# Reworking a minibinder against a response regulator

The starting design is a helical minibinder of 67 residues, modelled with its second and third helices against a helix and nearby loops of a response regulator.

Target sequence: MTTIDAGQPAAQSPADLPGDVLIVEDDPLIALDLSETIMSFGVASVRTAGTVAGALQQIDERKPDFVLLDLRLGGEKSFAVAQRLKTLMIPFAFTTGYVGTGGVPAAFADVAVLIKPYVLDNLRIALQSWRASA

Starting binder: SEIIEYFRREAEKISDDPLAQFLFVRAIELLASGNPKAMKRAKLYIEKYPEFKELAEFFIKYLKENQ

Backbone model:
């Protein structure tokens, strides 16, 4: 069947991309830019959360396929979210505005880090590799 | 592009905040796209960081003169 989504919601992403991405980012313009960029790659569902509590609530309500997690959310570190994602075996990558990754605990040393500003290819590769991040 | 890189370097002279620099560069890329929805996003980014207002106006003038 050659369905081109005539009248159907776009419920699925390309086969090599996650179907549902959660962006955890406290800057609403950064979150908007990431969301639009990721949707332009063809990801069907992109959600955002601006706080640790909001992120945990969205994760618990519906498990995302992949998470982009800012290392800092306002005045707090995001490691409570990272721990929940590890416990639930949800793949994720950190995002940061710093060149170095010196604030990441050893427990998360195997988690990829994307440094802002994003190179579009690196962002796409992280999404294409999402299953391996679990 | 060489013009985007020129404006990135000028933004670095105005602000040392990497997120502000990032959103400014995104704004001028969106303005260059010519897409009305993208231009609305660019306006939001520029309004967030008024220190780039004059530089953004210069880029808009550049676009008009170099269609």
């Amino acid at each position: 069947m050659t369905t081109i989504d005539a009248g159907q919601p776009a419920a699925q992403s390309p086969a090599d991309l996650p179907g549902d991405v959660l962006i955890v980012e406290d800057d609403p313009l950064i979150a908007l830019d990431l969301s639009e960029t990721i949707m332009s790659f063809g990801v069907a569902s992109v959600r955002t959360a601006g706080t640790v509590a909001g992120a945990l609530q969205q994760i618990d309500e519906r498990k995302p396929d992949f998470v982009l997690l800012d290392l800092r959310l306002g005045g707090e570190k995001s490691f409570a979210v990272a721990q929940r994602l590890k416990t639930l075996m949800i793949p994720f990558a950190f995002t940061t505005g710093y060149v170095g990754t010196g604030g990441v605990p050893a427990a998360f040393a195997d988690v990829a880090v994307l440094i802002k500003p994003y190179v579009l290819d690196n962002l796409r590769i992280a999404l294409q590799s999402w299953r391996a991040s679990a | 592009s060489e013009i985007i890189e020129y404006f990135r370097r000028e933004a670095e002279k105005i602000s040392d905040d990497p997120l502000a620099q990032f959103l400014f560069v995104r704004a001028i890329e969106l303005l260059a796209s010519g897409n009305p929805k993208a231009m609305k996003r660019a306006k939001l980014y520029i309004e967030k960081y008024p220190e780039f207002k004059e530089l953004a106006e210069f880029f808009i003038k550049y676009l008009k003169e170099n269609q």

On binder helix 2, Leu19 meets target Lys116, Phe22 rests against target Pro117 and Tyr118, and Leu23 touches target Ile30. On helix 3, Tyr45 and Lys48 cover target Leu29. The binder's Arg26, Arg41 and Tyr45 converge on target Asp33.

Structures and outcomes here are computed rather than measured, with each effect judged by comparing predicted interfaces. Every replacement is in the binder, and each variant is built on and compared with the working design, the best one so far.

## 1. Phe22Thr

Phe22 lies against target Pro117 and Tyr118. With threonine there, predicted binding is greatly reduced. No reliable bound arrangement emerges, perhaps because a short side chain cannot cover this loop.

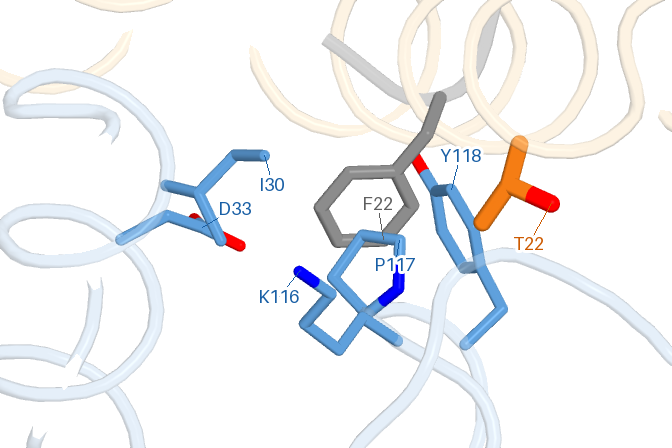
Phe22Thr, with the old side chain gray, the new one orange, and target residues, including Pro117 and Tyr118, blue. Dashes in these pictures mark polar contacts in a single prediction; some don't hold up in repeat predictions, and the text doesn't count them.

## 2. Arg8Lys, Phe22Glu, Lys37Met

Arg8 in helix 1 has no consistent target contact, Phe22 covers the target's Pro117 loop, and Lys37 in helix 3 grazes target Glu36. The calculation strongly disfavors the set and cannot place the binder confidently. A carboxylate on a nonpolar patch is a plausible cause, though it is not isolated.

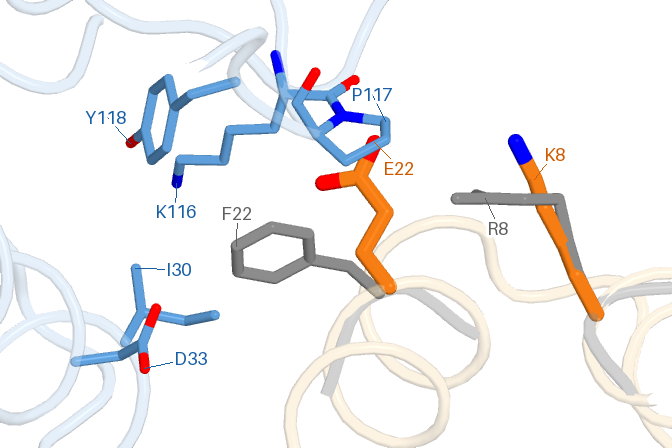
Phe22Glu and Arg8Lys overlaid on the earlier pose, with target Asp33, Pro117 and Tyr118.

## 3. Phe22Gln, Lys37Arg, Tyr49Ile

Phe22 and Lys37 change alongside Tyr49, a loop residue with no regular target partner. Predicted affinity falls sharply. The binding geometry becomes uncertain, possibly because glutamine is too polar to stand in for the ring.

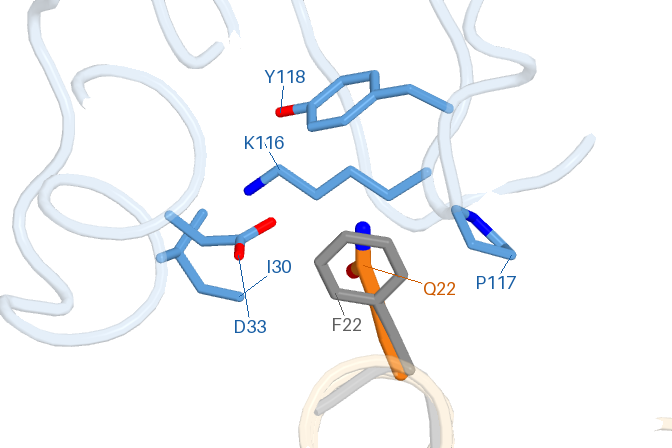
Phe22Gln overlaid on the earlier pose, near target Pro117 and Tyr118.

## 4. Leu44Met, Tyr45Asp, Tyr49Lys

In helix 3, Leu44 brushes target Leu29 and Leu32, while Tyr45 covers target Leu29 and hydrogen-bonds to Asp33. Tyr49 lacks a steady contact. This variant is expected to be a much weaker binder. It has no dependable pose, and putting an acid beside target Asp33 may contribute.

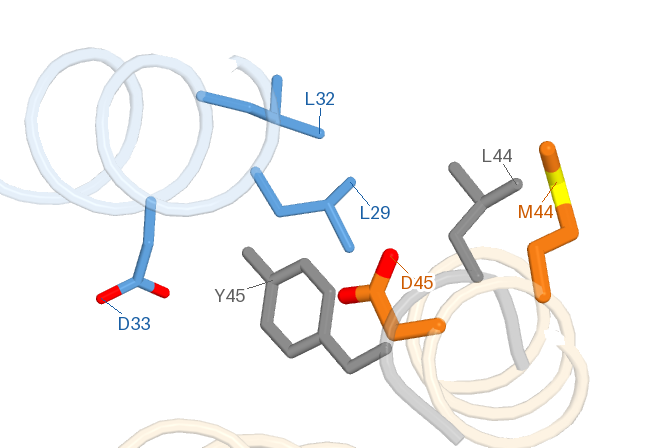
Tyr45Asp and Leu44Met overlaid on the earlier pose, with target Leu29, Leu32 and Asp33.

## 5. Phe22Gln, Lys48Glu, Tyr49Trp

Phe22 sits on the target loop, Lys48 leans on target Leu29, and Tyr49 is unengaged. Predicted binding drops steeply. The complex is poorly defined, and with both contact helices altered, the loss cannot be assigned to one replacement.

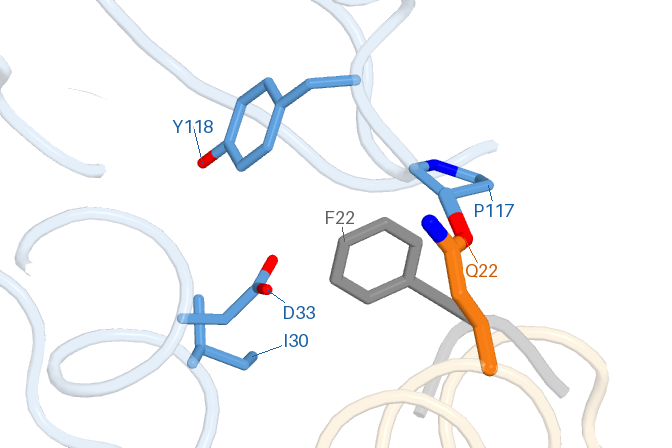
Phe22Gln beside target Ile30, Asp33, Pro117 and Tyr118.

## 6. Phe22Tyr

This adds a hydroxyl to the ring facing target Pro117 and Tyr118. Predicted binding is essentially unchanged, so phenylalanine stays. Tyr22 keeps target Pro117, loses Tyr118 and hydrogen-bonds to Asp33, apparently an even trade.

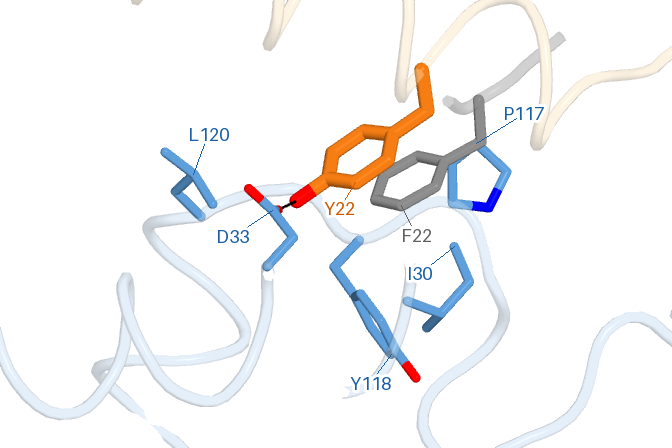
Phe22Tyr with target Asp33, Pro117 and Tyr118.

## 7. Phe22Leu, Lys37Arg, Arg41Glu

Besides Phe22 on the target loop and Lys37 near target Glu36, this alters Arg41 in helix 3, which forms a salt bridge with target Asp33 and touches Glu36. The combination is heavily disfavored by the calculation. No clear pose remains. Repulsion between Glu41 and the target's acids is plausible, so this says little about leucine alone.

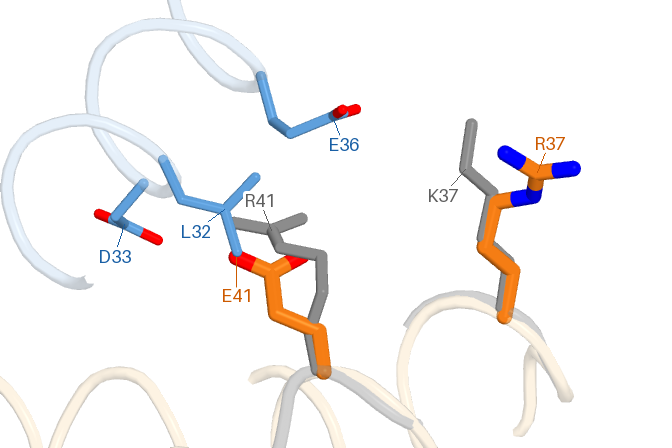
Arg41Glu and Lys37Arg overlaid on the earlier pose, with target Leu32, Asp33 and Glu36.

## 8. Leu19Tyr, Arg26Gln, Lys37Arg

Leu19 contacts target Lys116, Arg26 in helix 2 pairs with target Asp33, and Lys37 skims target Glu36. Predicted affinity is far lower. The binder's placement is unresolved, which could reflect the missing charge at 26 or the added bulk at 19.

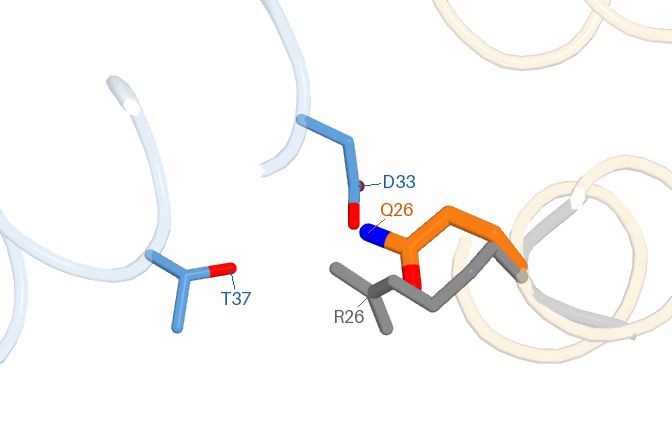
Arg26Gln overlaid on the earlier pose, with target Asp33 and Thr37.

## 9. Phe22Met

A flexible thioether replaces the ring against target Pro117 and Tyr118. The calculation shows no real preference, and the working design stays. Met22 still reaches target Pro117, suggesting that a sizeable, mostly nonpolar side chain suffices without being aromatic.

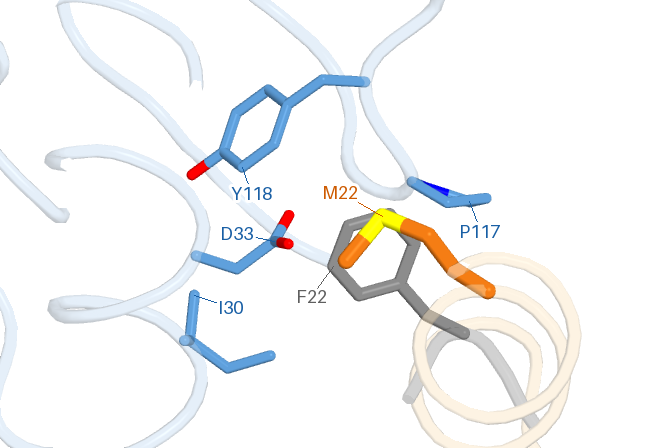
Phe22Met near target Ile30, Pro117 and Tyr118.

## 10. Tyr45Asn

Tyr45 lies over target Leu29 and hydrogen-bonds to Asp33. Asparagine brings a large fall in predicted affinity. No convincing complex forms, probably because the small amide cannot shield the target's leucine.

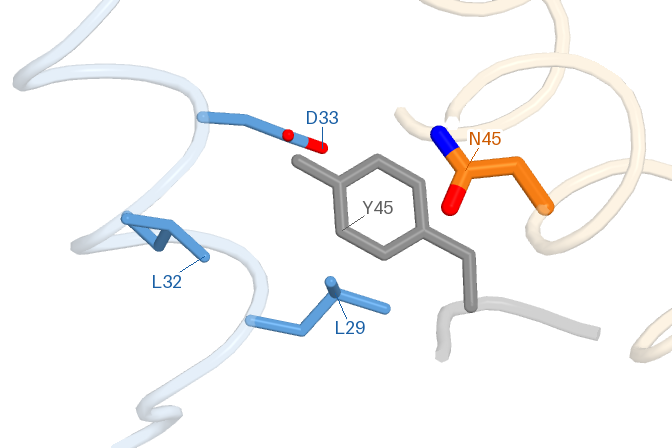
Tyr45Asn with target Leu29, Leu32 and Asp33.

## 11. Tyr45Phe

This removes the hydroxyl bonded to target Asp33 from the ring covering target Leu29. Predicted binding is improved, and the variant becomes the working design.

Phe45 stays on target Leu29, joined by binder Leu44. Arg26 gains a hydrogen bond to target Thr37, Arg41 shifts its packing from target Glu36 to Asp33, and Leu23 leaves target Ile30. Together with the asparagine result, this suggests that the ring is the useful part of the tyrosine, and that dropping the hydroxyl lets its neighbors settle.

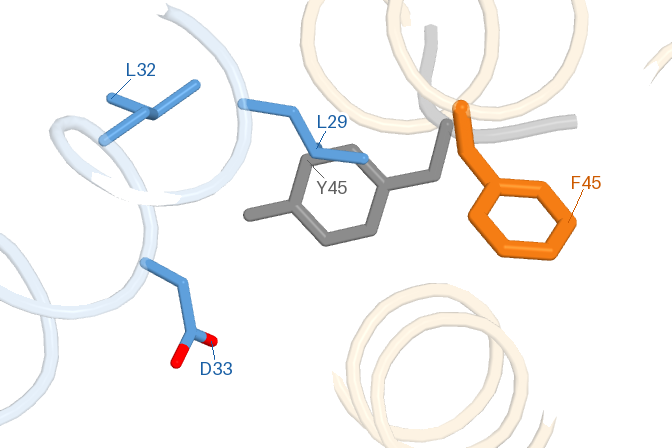
Tyr45Phe with target Leu29, Leu32 and Asp33.

## 12. Phe22Thr, Arg26His, Lys43Glu

Phe22 covers the target loop, Arg26 engages target Asp33 and Thr37, and Lys43 in helix 3 has no stable target partner. Predicted affinity falls. Thr22 touches only target Pro117, while His26 hydrogen-bonds to target Asp33 without the salt bridge or the Thr37 bond. Leu44 also slips off target Leu29. Any of these losses could matter.

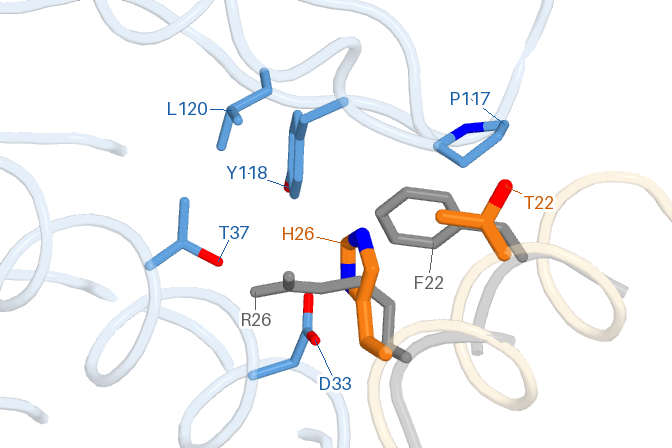
Arg26His and Phe22Thr with target Asp33, Thr37, Pro117 and Tyr118.

## 13. Phe22Thr

The ring on target Pro117 and Tyr118 is now replaced alone, with Phe45 present. A weaker binder is predicted. Thr22 retains target Pro117, and Arg26 moves its hydrogen bond from target Thr37 to the Tyr118 backbone. Threonine is thus disfavored in both backgrounds, likely for offering too little nonpolar surface.

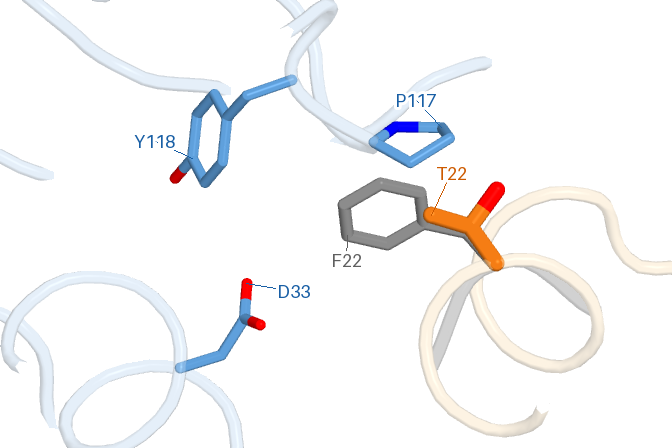
Phe22Thr beside target Asp33, Pro117 and Tyr118.

## 14. Phe52Tyr

Phe52 occupies a binder loop with no lasting target contact. Predicted binding stays about level, and the replacement is not kept. Tyr52 gains no partner, while Phe22 loses target Tyr118, hinting that this contact is dispensable.

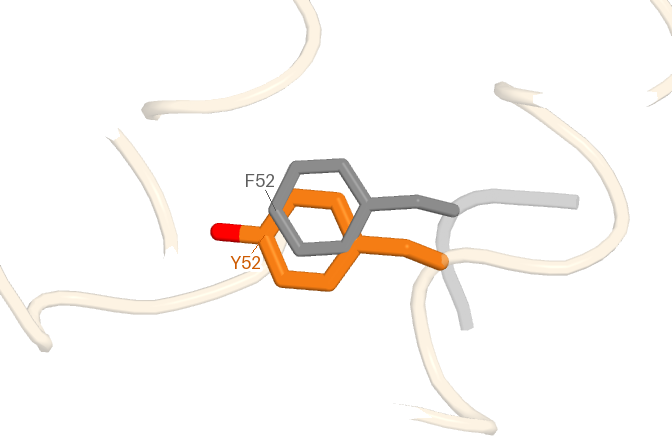
Phe52Tyr, with no target residue near enough to draw.

## 15. Leu23Ile

In the working design, Leu23 of helix 2 nestles against target Leu29 and Asp33. Its isomer sharply reduces predicted binding. No trustworthy pose is found. Isoleucine branches closer to the backbone, which may spoil a close fit or suit the helix less well.

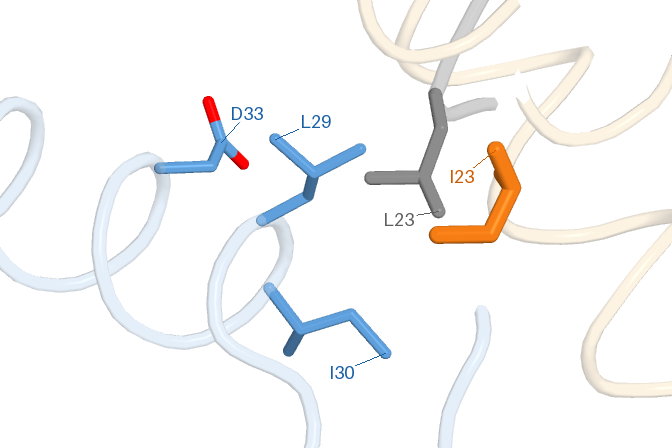
Leu23Ile with target Leu29, Ile30 and Asp33.

## 16. Ser15Glu, Gln21Arg, Arg41Met

Ser15 in a loop and Gln21 in helix 2 make no regular target contact, whereas Arg41 forms a salt bridge with target Asp33. The variant is strongly favored by the calculation, and all three replacements enter the working design.

Met41 lies across target Leu29, Leu32 and Asp33. Binder Asn35 and Lys37 engage target Glu36, and Lys40 reaches target Leu32, although Pro18 loses target Pro117 and Phe22 loses Tyr118. Methionine plausibly extends the hydrophobic core while Arg26 still balances the target's aspartate. Glu15 and Arg21 stay off the interface but could help indirectly, so the gain belongs to the set.

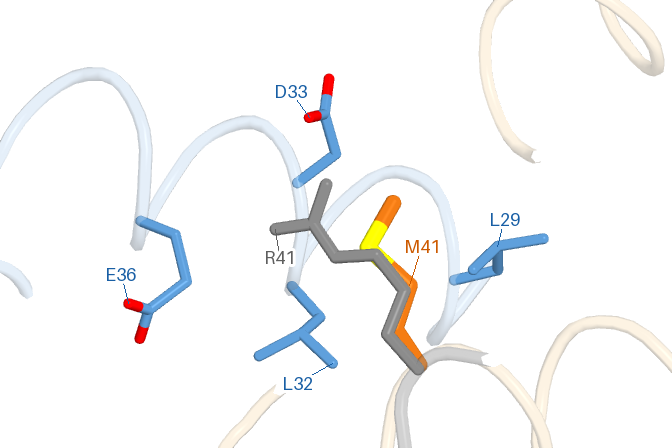
Arg41Met with target Leu29, Leu32, Asp33 and Glu36.

## 17. Phe22His, Met41Tyr, Leu44Met

Phe22 touches target Pro117, Met41 spans target Leu29, Leu32 and Asp33, and Leu44 covers target Pro28 and both leucines. Predicted affinity falls a long way. His22 and Tyr41 each hydrogen-bond to target Asp33, but Met44 misses target Leu32, Arg26 loses its packing against target Asp33, and Tyr49 leaves target Leu29. The new polar bonds apparently cannot offset poorer packing.

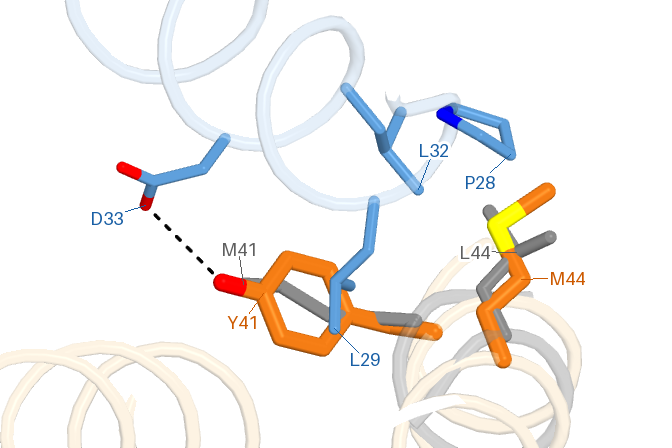
Met41Tyr and Leu44Met with target Pro28, Leu29, Leu32 and Asp33.

## 18. Arg26His, Asn35Tyr, Lys48Asn

Arg26 holds target Asp33 and Thr37, loop residue Asn35 hydrogen-bonds to target Glu36, and Lys48 now pairs with target Asp27 while touching Leu29. The expected result is a far weaker binder. Its position on the target is uncertain, perhaps because partners for several target acids change at once.

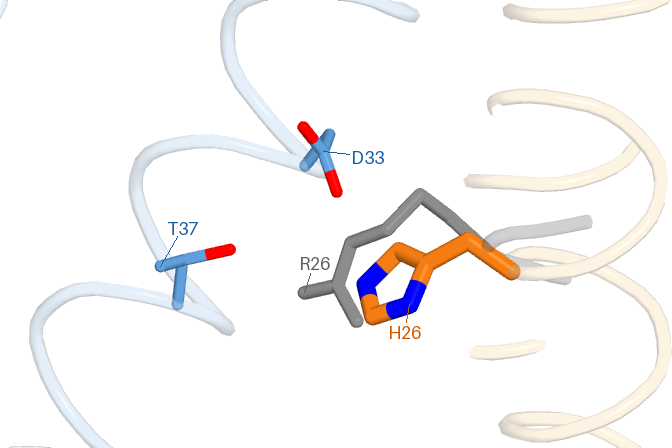
Arg26His overlaid on the earlier pose, with target Asp33 and Thr37.

## 19. Glu29Asp

The binder's Glu29, in helix 2, has no persistent target contact. Shortening it leaves predicted binding about the same, so glutamate stays. Aspartate keeps the charge and likewise finds no partner, which probably explains the indifference.

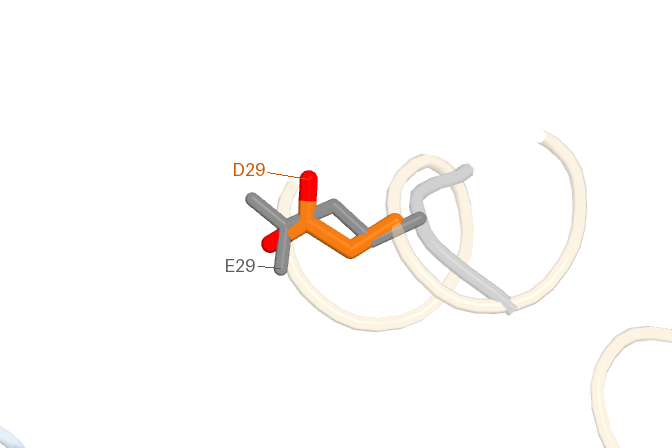
Glu29Asp, with no target residue close enough to show.

## What this target wants from a binder

The best design overall is variant 16, carrying Ser15Glu, Gln21Arg, Arg41Met and Tyr45Phe. Its predicted binding is greatly improved over the start, and its interface is confidently modelled.

Final binder: SEIIEYFRREAEKIEDDPLARFLFVRAIELLASGNPKAMKMAKLFIEKYPEFKELAEFFIKYLKENQ

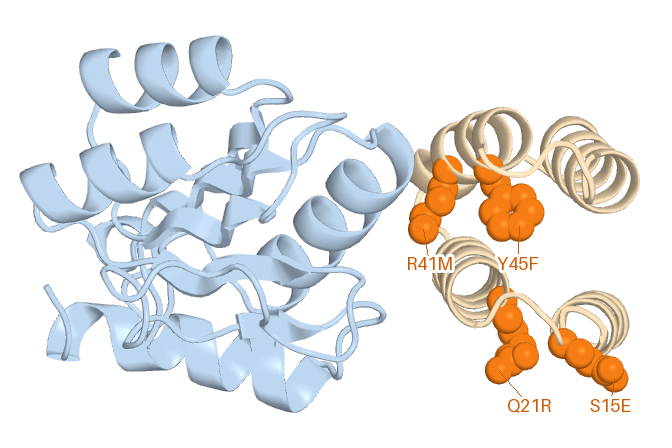
The final complex, with the target pale blue, the binder pale orange and side chains that differ from the start as orange spheres.

The predictions favor a hydrophobic cover centered on target Leu29 and extending to Pro28 and Leu32, supplied by binder Leu23, Met41, Leu44, Phe45 and Tyr49. Shape counts: position 23 prefers leucine to isoleucine, and position 45 does best with a plain aromatic ring. Methionine at 41 is supported only as part of a set. Against target Pro117, binder position 22 suits a large, mostly nonpolar side chain, with phenylalanine, tyrosine and methionine about equal.

Around that core, the favored design answers the target's acids, pairing Arg26 with target Asp33, Lys48 with target Asp27, and Asn35 and Lys37 with target Glu36, though none of these binder positions is varied alone. The calculations argue against small polar residues at 22 or 45 and, less directly, against adding acids near target Asp33 or giving up nonpolar packing for another hydrogen bond to it.